# Fitting an antibody to a DUF2507 protein

How can a binder cover greasy side chains without stranding the charges beside them? That is the problem at this site on a DUF2507 domain-containing protein from Thermicanus, where helices, strands and loops mix hydrophobic residues with lysines and acids.

Target: MSQSLIWFRTEVIPLFLEEYEAPLLYWIGKEIAKREKLNDFISLRLYFEKKGLGRLSIKKKEKDHILLLLHDSPTSSASAASVGTFSLECGLVTYAMEELFQQKGEGSVHWTDTQSESPSLEIKVAFLK

Starting antibody Fv: VH: EVQLVESGGGLVQPGGSLRLSCAASGFSLSYNAMSWVRQAPGKGLEWVSVINLADSTDYADSVKGRFTISRHNSKNTLYLQMNSLRAEDTAVYYCARDEGPLDVWGQGTTVTVSS VL: DIVMTQSPSFLSASVGDRVTITCRASQGIGRMRAWYQQKPGKAPKLLIYAVSRLLSGVPSRFSGSGSGTEFTLTISSLQPEDFATYYCQQGFLGDPWTFGQGTKLEIK

Here is the predicted structure of the unmutated complex.
């Protein structure tokens, strides 16, 4: 991913969207996943690789949630990146997991490995009943 | 090319121990869940164990307390330590990449437990 | 735990036949459902994942469907290389991987 695209995503978009960055990117991520028919993990992982978003792994399946890790995201190494930056990825993942498990859920993001050169992101989809 | 190659199978007496290895190439084990699946002669597939990321593990009830799944990320190798082996553990053991479905399988290694 | 029941256990069919193999779960499951083919002396091979998605390189005569507690594998026109044992699999939240007991498909 070019440095200009990372700059735009981490520095420009937050200035335009301010407090709306996270909810709008989350919604957009869900709409993209719906249009692309990302309704299982393999399709989701291939899409992430194709679009240069990084590499997804299933960390753990629990009864009421699923945990994924996002590795090698070009955006995660940018100093201006925050968890709100990754609401797009969160929306993509959340839609796909809702479809995979046929349950509504809510996605969230946080950093996991802050000591490494390129920290991993954990994406949690908590399922609602 | 993504490939998995198991090794370490053999003949062992009941109560013995054996360590299976699964060498991965074409992808990194540090970014995938990995499973062991076994198949007794003439029988179906039985899931044995999974290692998830952050080394979270789970086991089939039939092997809990006796088998330990682990990996060495720098060697890109998955392991299955099998202790207190029993005749019913006789099977072909496969390692598999876990993407939800098991999309890549090794060719298997045979473990025979008999006196 | 979710119990998987695969039927039939044994199927005898001719080249060109349409065959259907069914798996039923003891409770509702999502889309994490797969089908595997295994030939004698070989490792299993993934055919179908997410109920109905064909893995790249799998012939289009294979198809999957299902919802609720039941899902199926269909071979629309059986070929000589399709004689094998077929296994279903599910993975649902909080449960370990579960395989069906298998269906052996033999030439009539």

All structures and binding outcomes here are computed, with no affinity measurements behind them. H: and L: mark the antibody's heavy and light chains, each numbered sequentially; unprefixed residues are the target's. Every round modifies the baseline, the best design so far.

## Round 1: L:Gly30→Asn

Problem: This CDR-L1 glycine grazes Leu100, Phe101 and Gln102. How does an amide fare there?

Solution: It scores far below the baseline, with no reliable pose. Asparagine may be too bulky or polar for this largely hydrophobic spot.

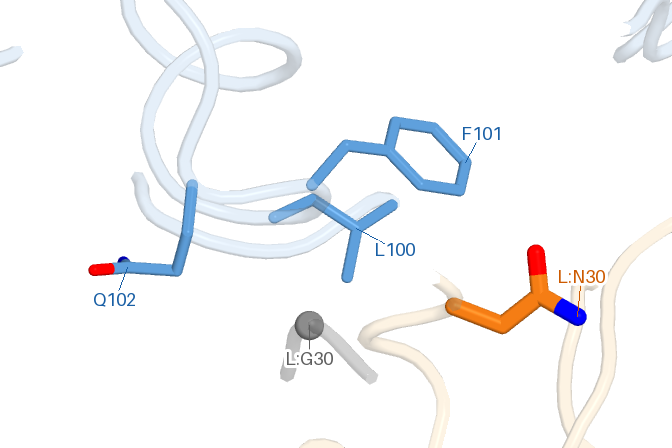
L:Gly30→Asn overlaid on the baseline pose by Leu100, Phe101 and Gln102, with old side chains gray, new ones orange and target residues blue. Dashes in these pictures mark polar contacts in a single prediction; the text goes by what most predictions agree on, which may be fewer bonds.

## Round 2: H:Ser56→Ile

Problem: This CDR-H2 serine just reaches Lys60. What does a hydrophobic replacement do?

Solution: Predicted binding is weaker. Isoleucine packs against Lys60 but cannot hydrogen-bond to its amine, perhaps a poorer match.

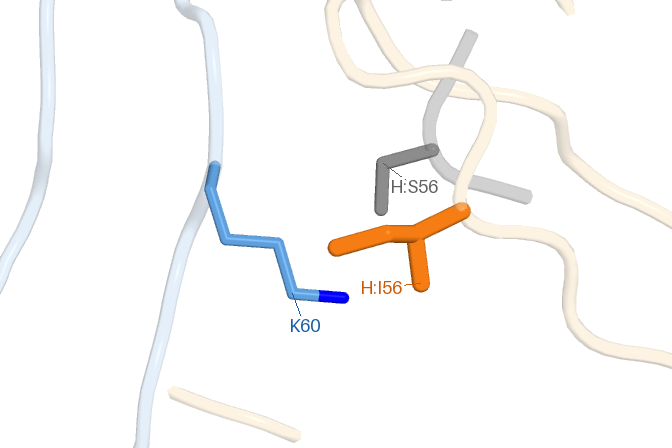
H:Ser56→Ile beside Lys60.

## Round 3: L:Asp95→Ser

Problem: This CDR-L3 aspartate brushes Lys61. What follows from removing its charge?

Solution: The swap scores higher and is carried forward. Serine makes no lasting contact, but backbone hydrogen bonds appear from L:Gly91 to Lys61 and H:Leu53 to Lys59, suggesting an indirect benefit.

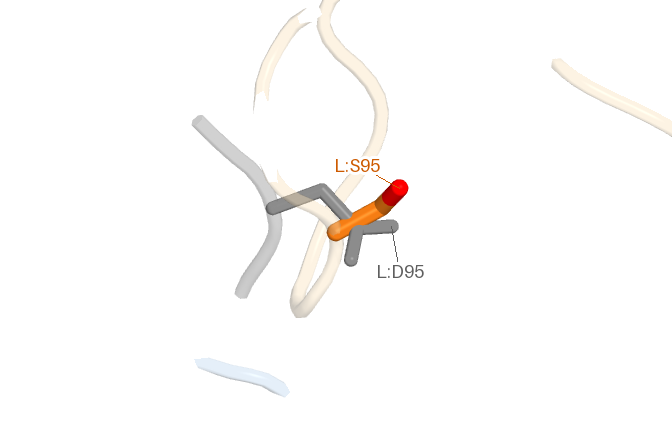
L:Asp95→Ser, with no target residue close enough to draw.

## Round 4: H:Leu53→Ile + H:Ser56→Arg + L:Arg31→Asn

Problem: H:Leu53 lies along Ser57–Lys59, H:Ser56 hydrogen-bonds to Lys60, and L:Arg31 pairs with Glu99. What if all three change?

Solution: The variant is far inferior by the score and has no dependable pose. Removing a salt bridge or placing arginine near Lys60 could each contribute.

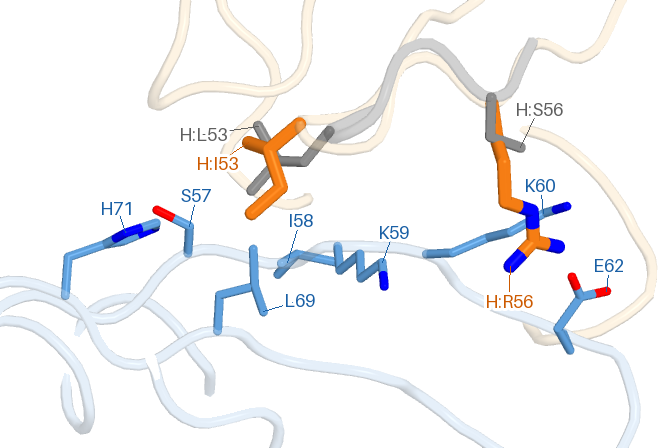
H:Leu53→Ile and H:Ser56→Arg overlaid on the baseline pose near Ser57–Lys60.

## Round 5: L:Tyr49→Glu

Problem: This framework tyrosine rests against Asp40 and Ile42. How does an acid compare?

Solution: Much weaker binding is predicted, and the pose is uncertain. Glutamate probably repels Asp40 and covers Ile42 poorly.

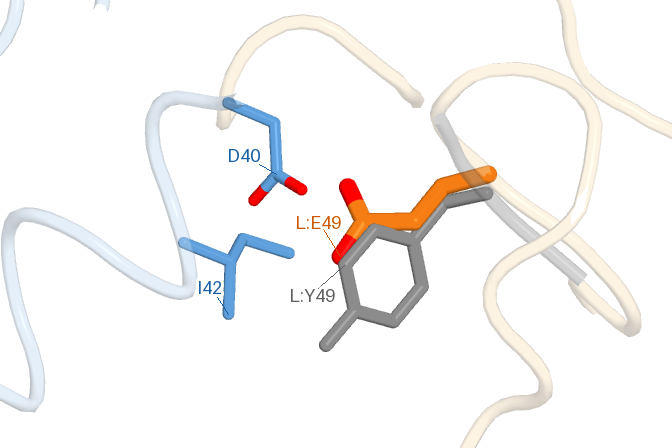
L:Tyr49→Glu beside Asp40 and Ile42.

## Round 6: H:Asn52→Asp + L:Gly30→Ala + L:Met32→Leu

Problem: H:Asn52 contacts Lys60, L:Gly30 skims Leu100–Gln102, and L:Met32 covers Leu100 and Phe101. What do these swaps do together?

Solution: They score above the baseline, and all are kept. Aspartate forms a salt bridge with Lys60, alanine packs against Phe101 and Gln102, and leucine retains methionine's partners. Charge pairing and snugger packing may both help.

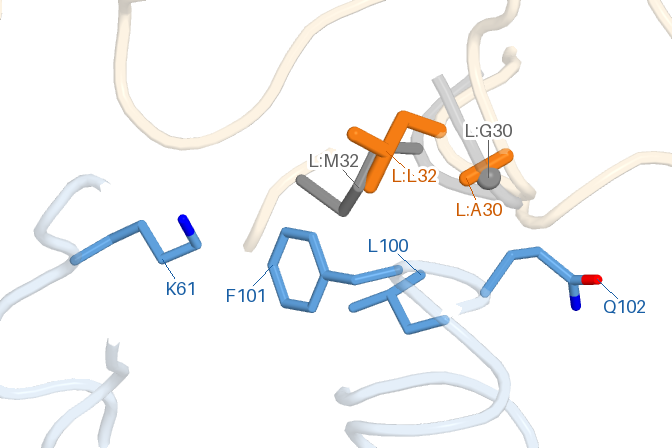
L:Met32→Leu and L:Gly30→Ala near Lys61, Leu100, Phe101 and Gln102.

## Round 7: H:Glu99→Leu + L:Arg53→Lys

Problem: H:Glu99 in CDR-H3 touches Phe41 and Ile42 and pairs with Arg45. L:Arg53 in CDR-L2 bridges to Asp40 and hydrogen-bonds to Asn39, Ser43 and the Lys37 backbone. How do the replacements fare?

Solution: The pair is predicted to bind more tightly and becomes the baseline. Lysine preserves the polar network. Leucine gives up the salt bridge but plausibly suits Phe41 and Ile42 better, while H:Asn32 now hydrogen-bonds to Arg45. Neither swap can be credited alone.

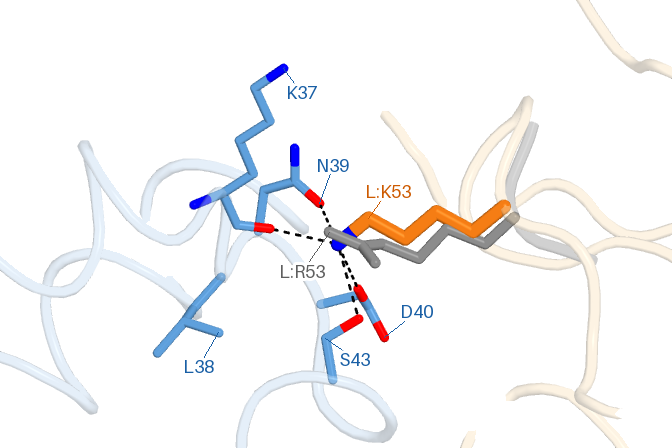
L:Arg53→Lys among Lys37, Asn39, Asp40 and Ser43.

## Round 8: L:Arg33→Leu

Problem: This CDR-L1 arginine has no lasting target contact. Does its identity matter?

Solution: The variant scores far lower. Leucine makes no steady contact either, but L:Arg31 loses contacts with Asn39 and Glu99, so the old residue may support the loop.

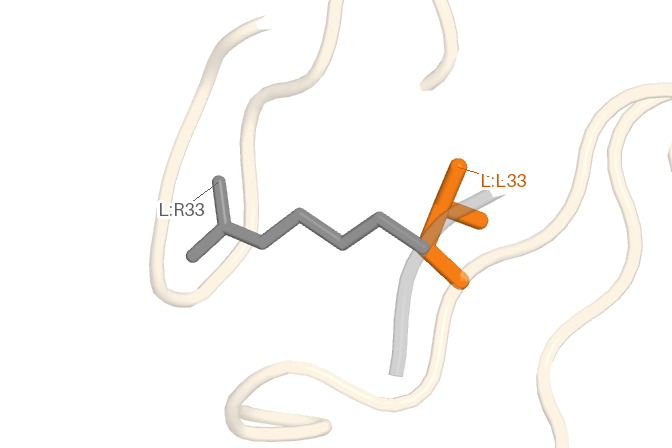
L:Arg33→Leu, with no target residue within drawing range.

## Round 9: H:Asp58→Leu

Problem: This CDR-H2 aspartate also lacks a steady target partner. What does leucine change?

Solution: Predicted binding weakens sharply. Leucine finds no partner, and H:Asp52 loses its bridge to Lys60, possibly because the loop shifts.

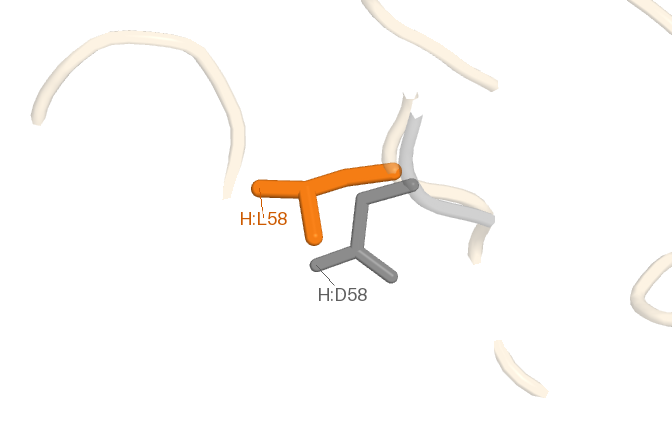
H:Asp58→Leu, with no target residue near enough to show.

## Round 10: L:Leu93→Ile

Problem: This CDR-L3 leucine lightly touches Ile58 and Lys61. What does its isomer do?

Solution: It scores about level, and the baseline stays. Isoleucine packs against Ile58, apparently with little benefit.

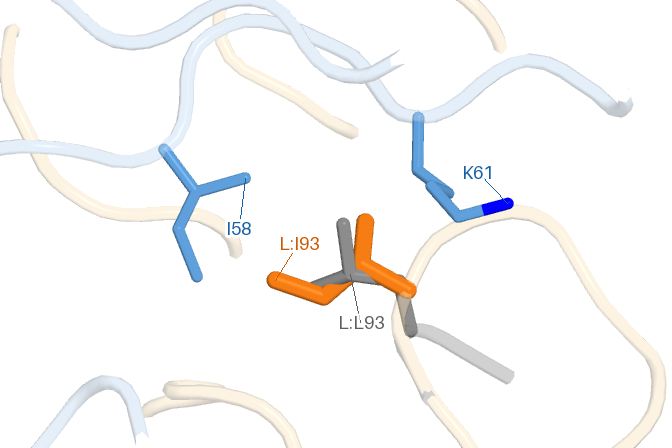
L:Leu93→Ile near Ile58 and Lys61.

## Round 11: H:Asp52→Asn

Problem: The aspartate pairs with Lys60. How does its neutral counterpart compare?

Solution: It is markedly inferior by the score. Asparagine packs against Lys59 and Lys60, but the salt bridge and H:Ser56's hydrogen bond vanish. This lone swap suggests that the charge matters.

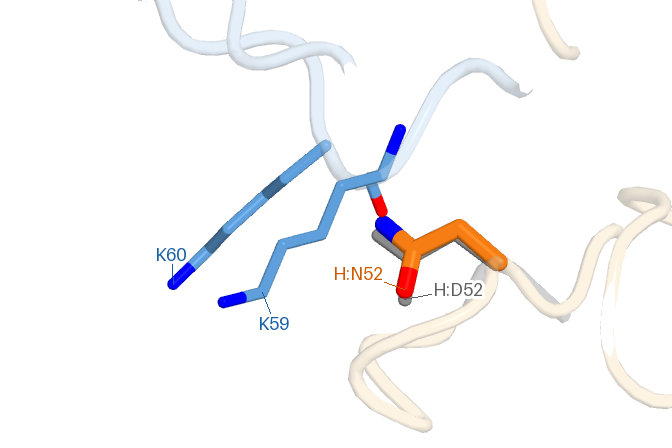
H:Asp52→Asn beside Lys59 and Lys60.

## Round 12: H:Asp52→Glu + H:Leu99→Ile + L:Arg31→Lys

Problem: These residues engage, respectively, Lys60; Phe41 and Ile42; and Asn39, Glu99 and Leu100. What do chemically similar replacements yield?

Solution: The design scores far below the baseline. Both heavy-chain positions keep their partners, but lysine retains only packing against Leu100. Losing arginine's polar network is the likeliest cause, though untested alone.

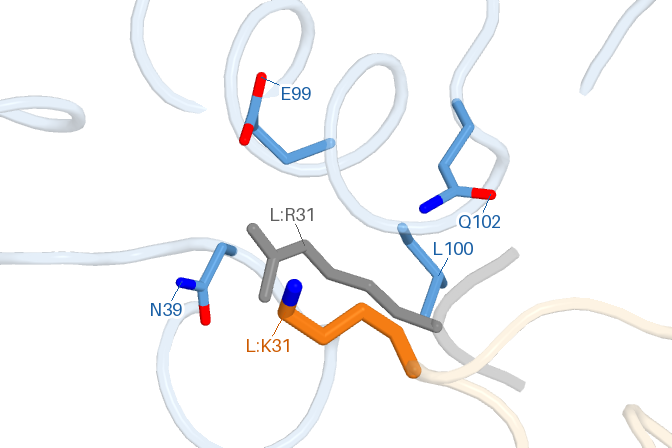
L:Arg31→Lys near Asn39, Glu99, Leu100 and Gln102.

## Round 13: H:Asp52→Pro + L:Phe92→Leu + L:Leu93→Ile

Problem: H:Asp52 pairs with Lys60, L:Phe92 nestles among Ile58, Lys61, Ile66, Leu100 and Phe101, and L:Leu93 skims Ile58 and Lys61. What is the combined effect?

Solution: The variant is expected to bind much more weakly. Proline forfeits the salt bridge, and L:Leu92 loses the ring's contacts. Both are suspects, since L:Leu93→Ile alone is neutral.

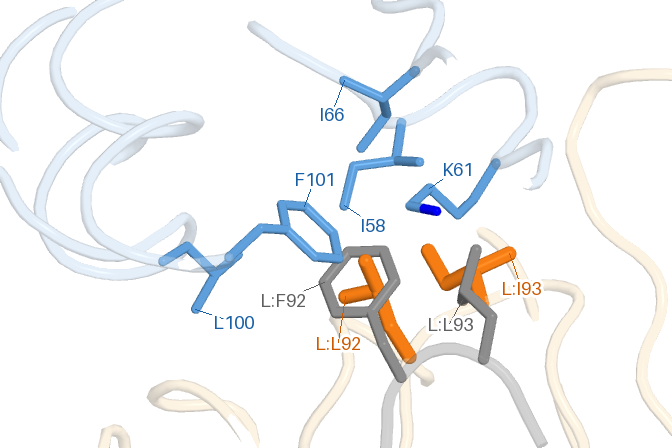
L:Phe92→Leu and L:Leu93→Ile near Ile58, Lys61, Ile66, Leu100 and Phe101.

## Round 14: H:Asp52→Glu + H:Leu53→Tyr + L:Arg31→Tyr

Problem: The old residues hold Lys60, Ile58–Lys59 and Asn39 with Glu99–Leu100, respectively. How do a longer acid and two rings fit?

Solution: The score drops steeply, and the pose shifts. H:Glu52 pairs with Lys61, H:Tyr53 meets Leu69 and His71, and L:Tyr31 reaches Lys61, Leu100 and Phe101. These contacts apparently cannot replace the old anchors.

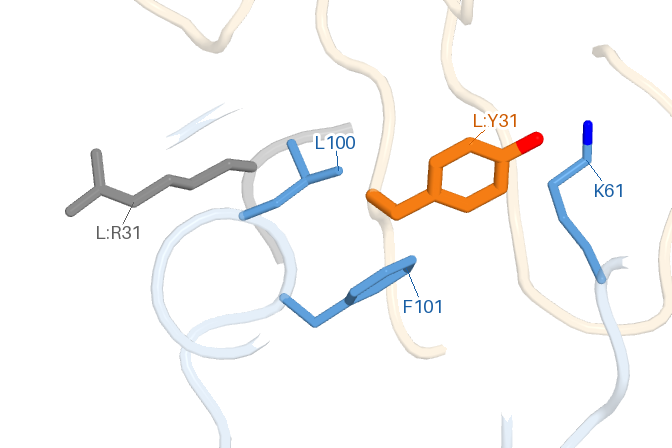
L:Arg31→Tyr near Lys61, Leu100 and Phe101, with the old binder overlaid on the new pose.

## Round 15: L:Val51→Ile + L:Leu93→Ile

Problem: L:Val51 has no steady target contact, and L:Leu93 grazes Ile58 and Lys61. What do isoleucines change?

Solution: Predicted binding is essentially unchanged, so neither is kept. L:Ile51 gains no partner, and L:Ile93 again meets Ile58.

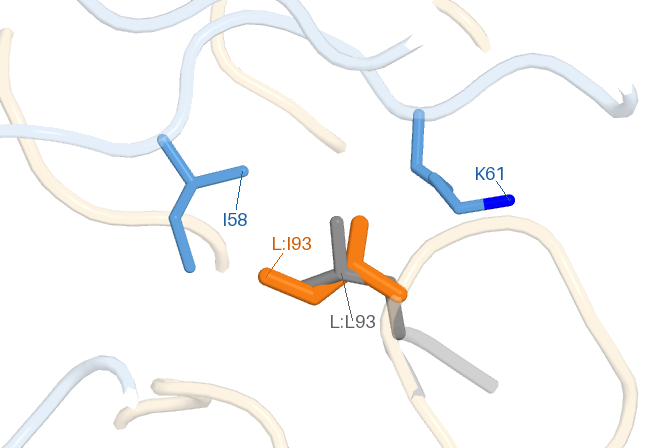
L:Leu93→Ile beside Ile58 and Lys61.

## Round 16: H:Tyr31→Phe + L:Phe92→Asp

Problem: H:Tyr31 in CDR-H1 touches His71 and makes a backbone hydrogen bond to Ser57, while L:Phe92 fills the patch around Phe101. What happens when both change?

Solution: The pair is far inferior by the score. H:Phe31 keeps tyrosine's contacts, whereas L:Asp92 only brushes Lys61 and Phe101. Trading the ring for a charge is the probable cost.

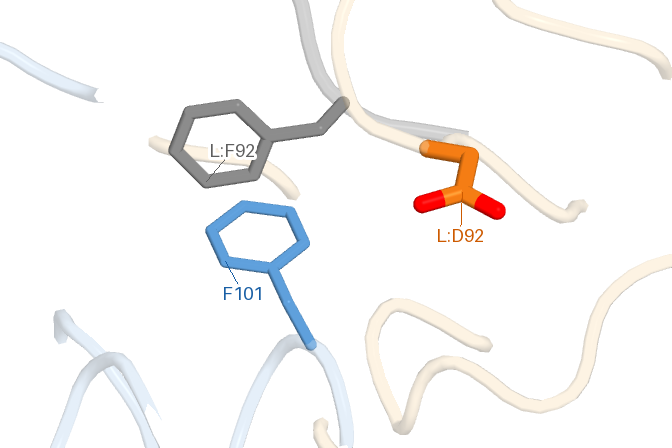
L:Phe92→Asp near Phe101, with the old binder overlaid on the new pose.

## Round 17: H:Leu53→Val + H:Pro101→Val + L:Leu93→Trp

Problem: H:Leu53 lines Ile58 and Lys59, H:Pro101 rests on Ile42, and L:Leu93 skims Ile58 and Lys61. How does reshaping these hydrophobic residues fare?

Solution: It scores far lower. Tryptophan packs against Ile58, but H:Val101 scarcely reaches Ile42, and H:Val53 loses Ile58 and the Lys59 backbone bond. Polar bonds to Ser57 and Lys60 also disappear, suggesting a loosened heavy chain.

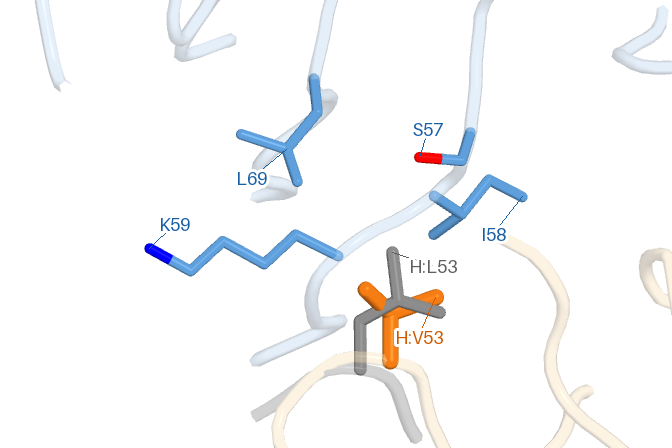
H:Leu53→Val near Ser57, Ile58, Lys59 and Leu69.

## What this target wants

The best design comes from round 7, carries the swaps of rounds 3 and 6 too, and scores far above the start with a confidently modelled interface.

Final sequence: VH: EVQLVESGGGLVQPGGSLRLSCAASGFSLSYNAMSWVRQAPGKGLEWVSVIDLADSTDYADSVKGRFTISRHNSKNTLYLQMNSLRAEDTAVYYCARDLGPLDVWGQGTTVTVSS VL: DIVMTQSPSFLSASVGDRVTITCRASQGIARLRAWYQQKPGKAPKLLIYAVSKLLSGVPSRFSGSGSGTEFTLTISSLQPEDFATYYCQQGFLGSPWTFGQGTKLEIK

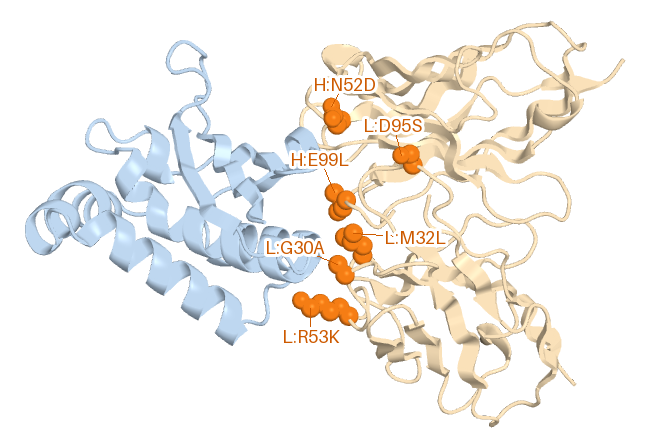
The final complex, with target pale blue, binder pale orange and changed side chains as orange spheres.

For the patch around Leu100 and Phe101, the predictions favor an aromatic ring at L:92, leucine at L:32 and small alanine at L:30. Around Phe41 and Ile42, they favor H:Leu99, H:Pro101 and L:Tyr49, while H:Leu53 and H:Tyr31 follow the Ser57–Lys59 strand.

The favored polar partners are H:Asp52 and H:Ser56 for Lys60, L:Arg31 for Glu99, and a positive residue at L:53 for Asp40. Several of these preferences rest on combined swaps; the evidence for H:Asp52 is especially direct.

The predictions argue against acids at L:49 or L:92, asparagine at L:30, and leucine in place of L:Arg33 or H:Asp58, which seem to matter without steadily touching the target.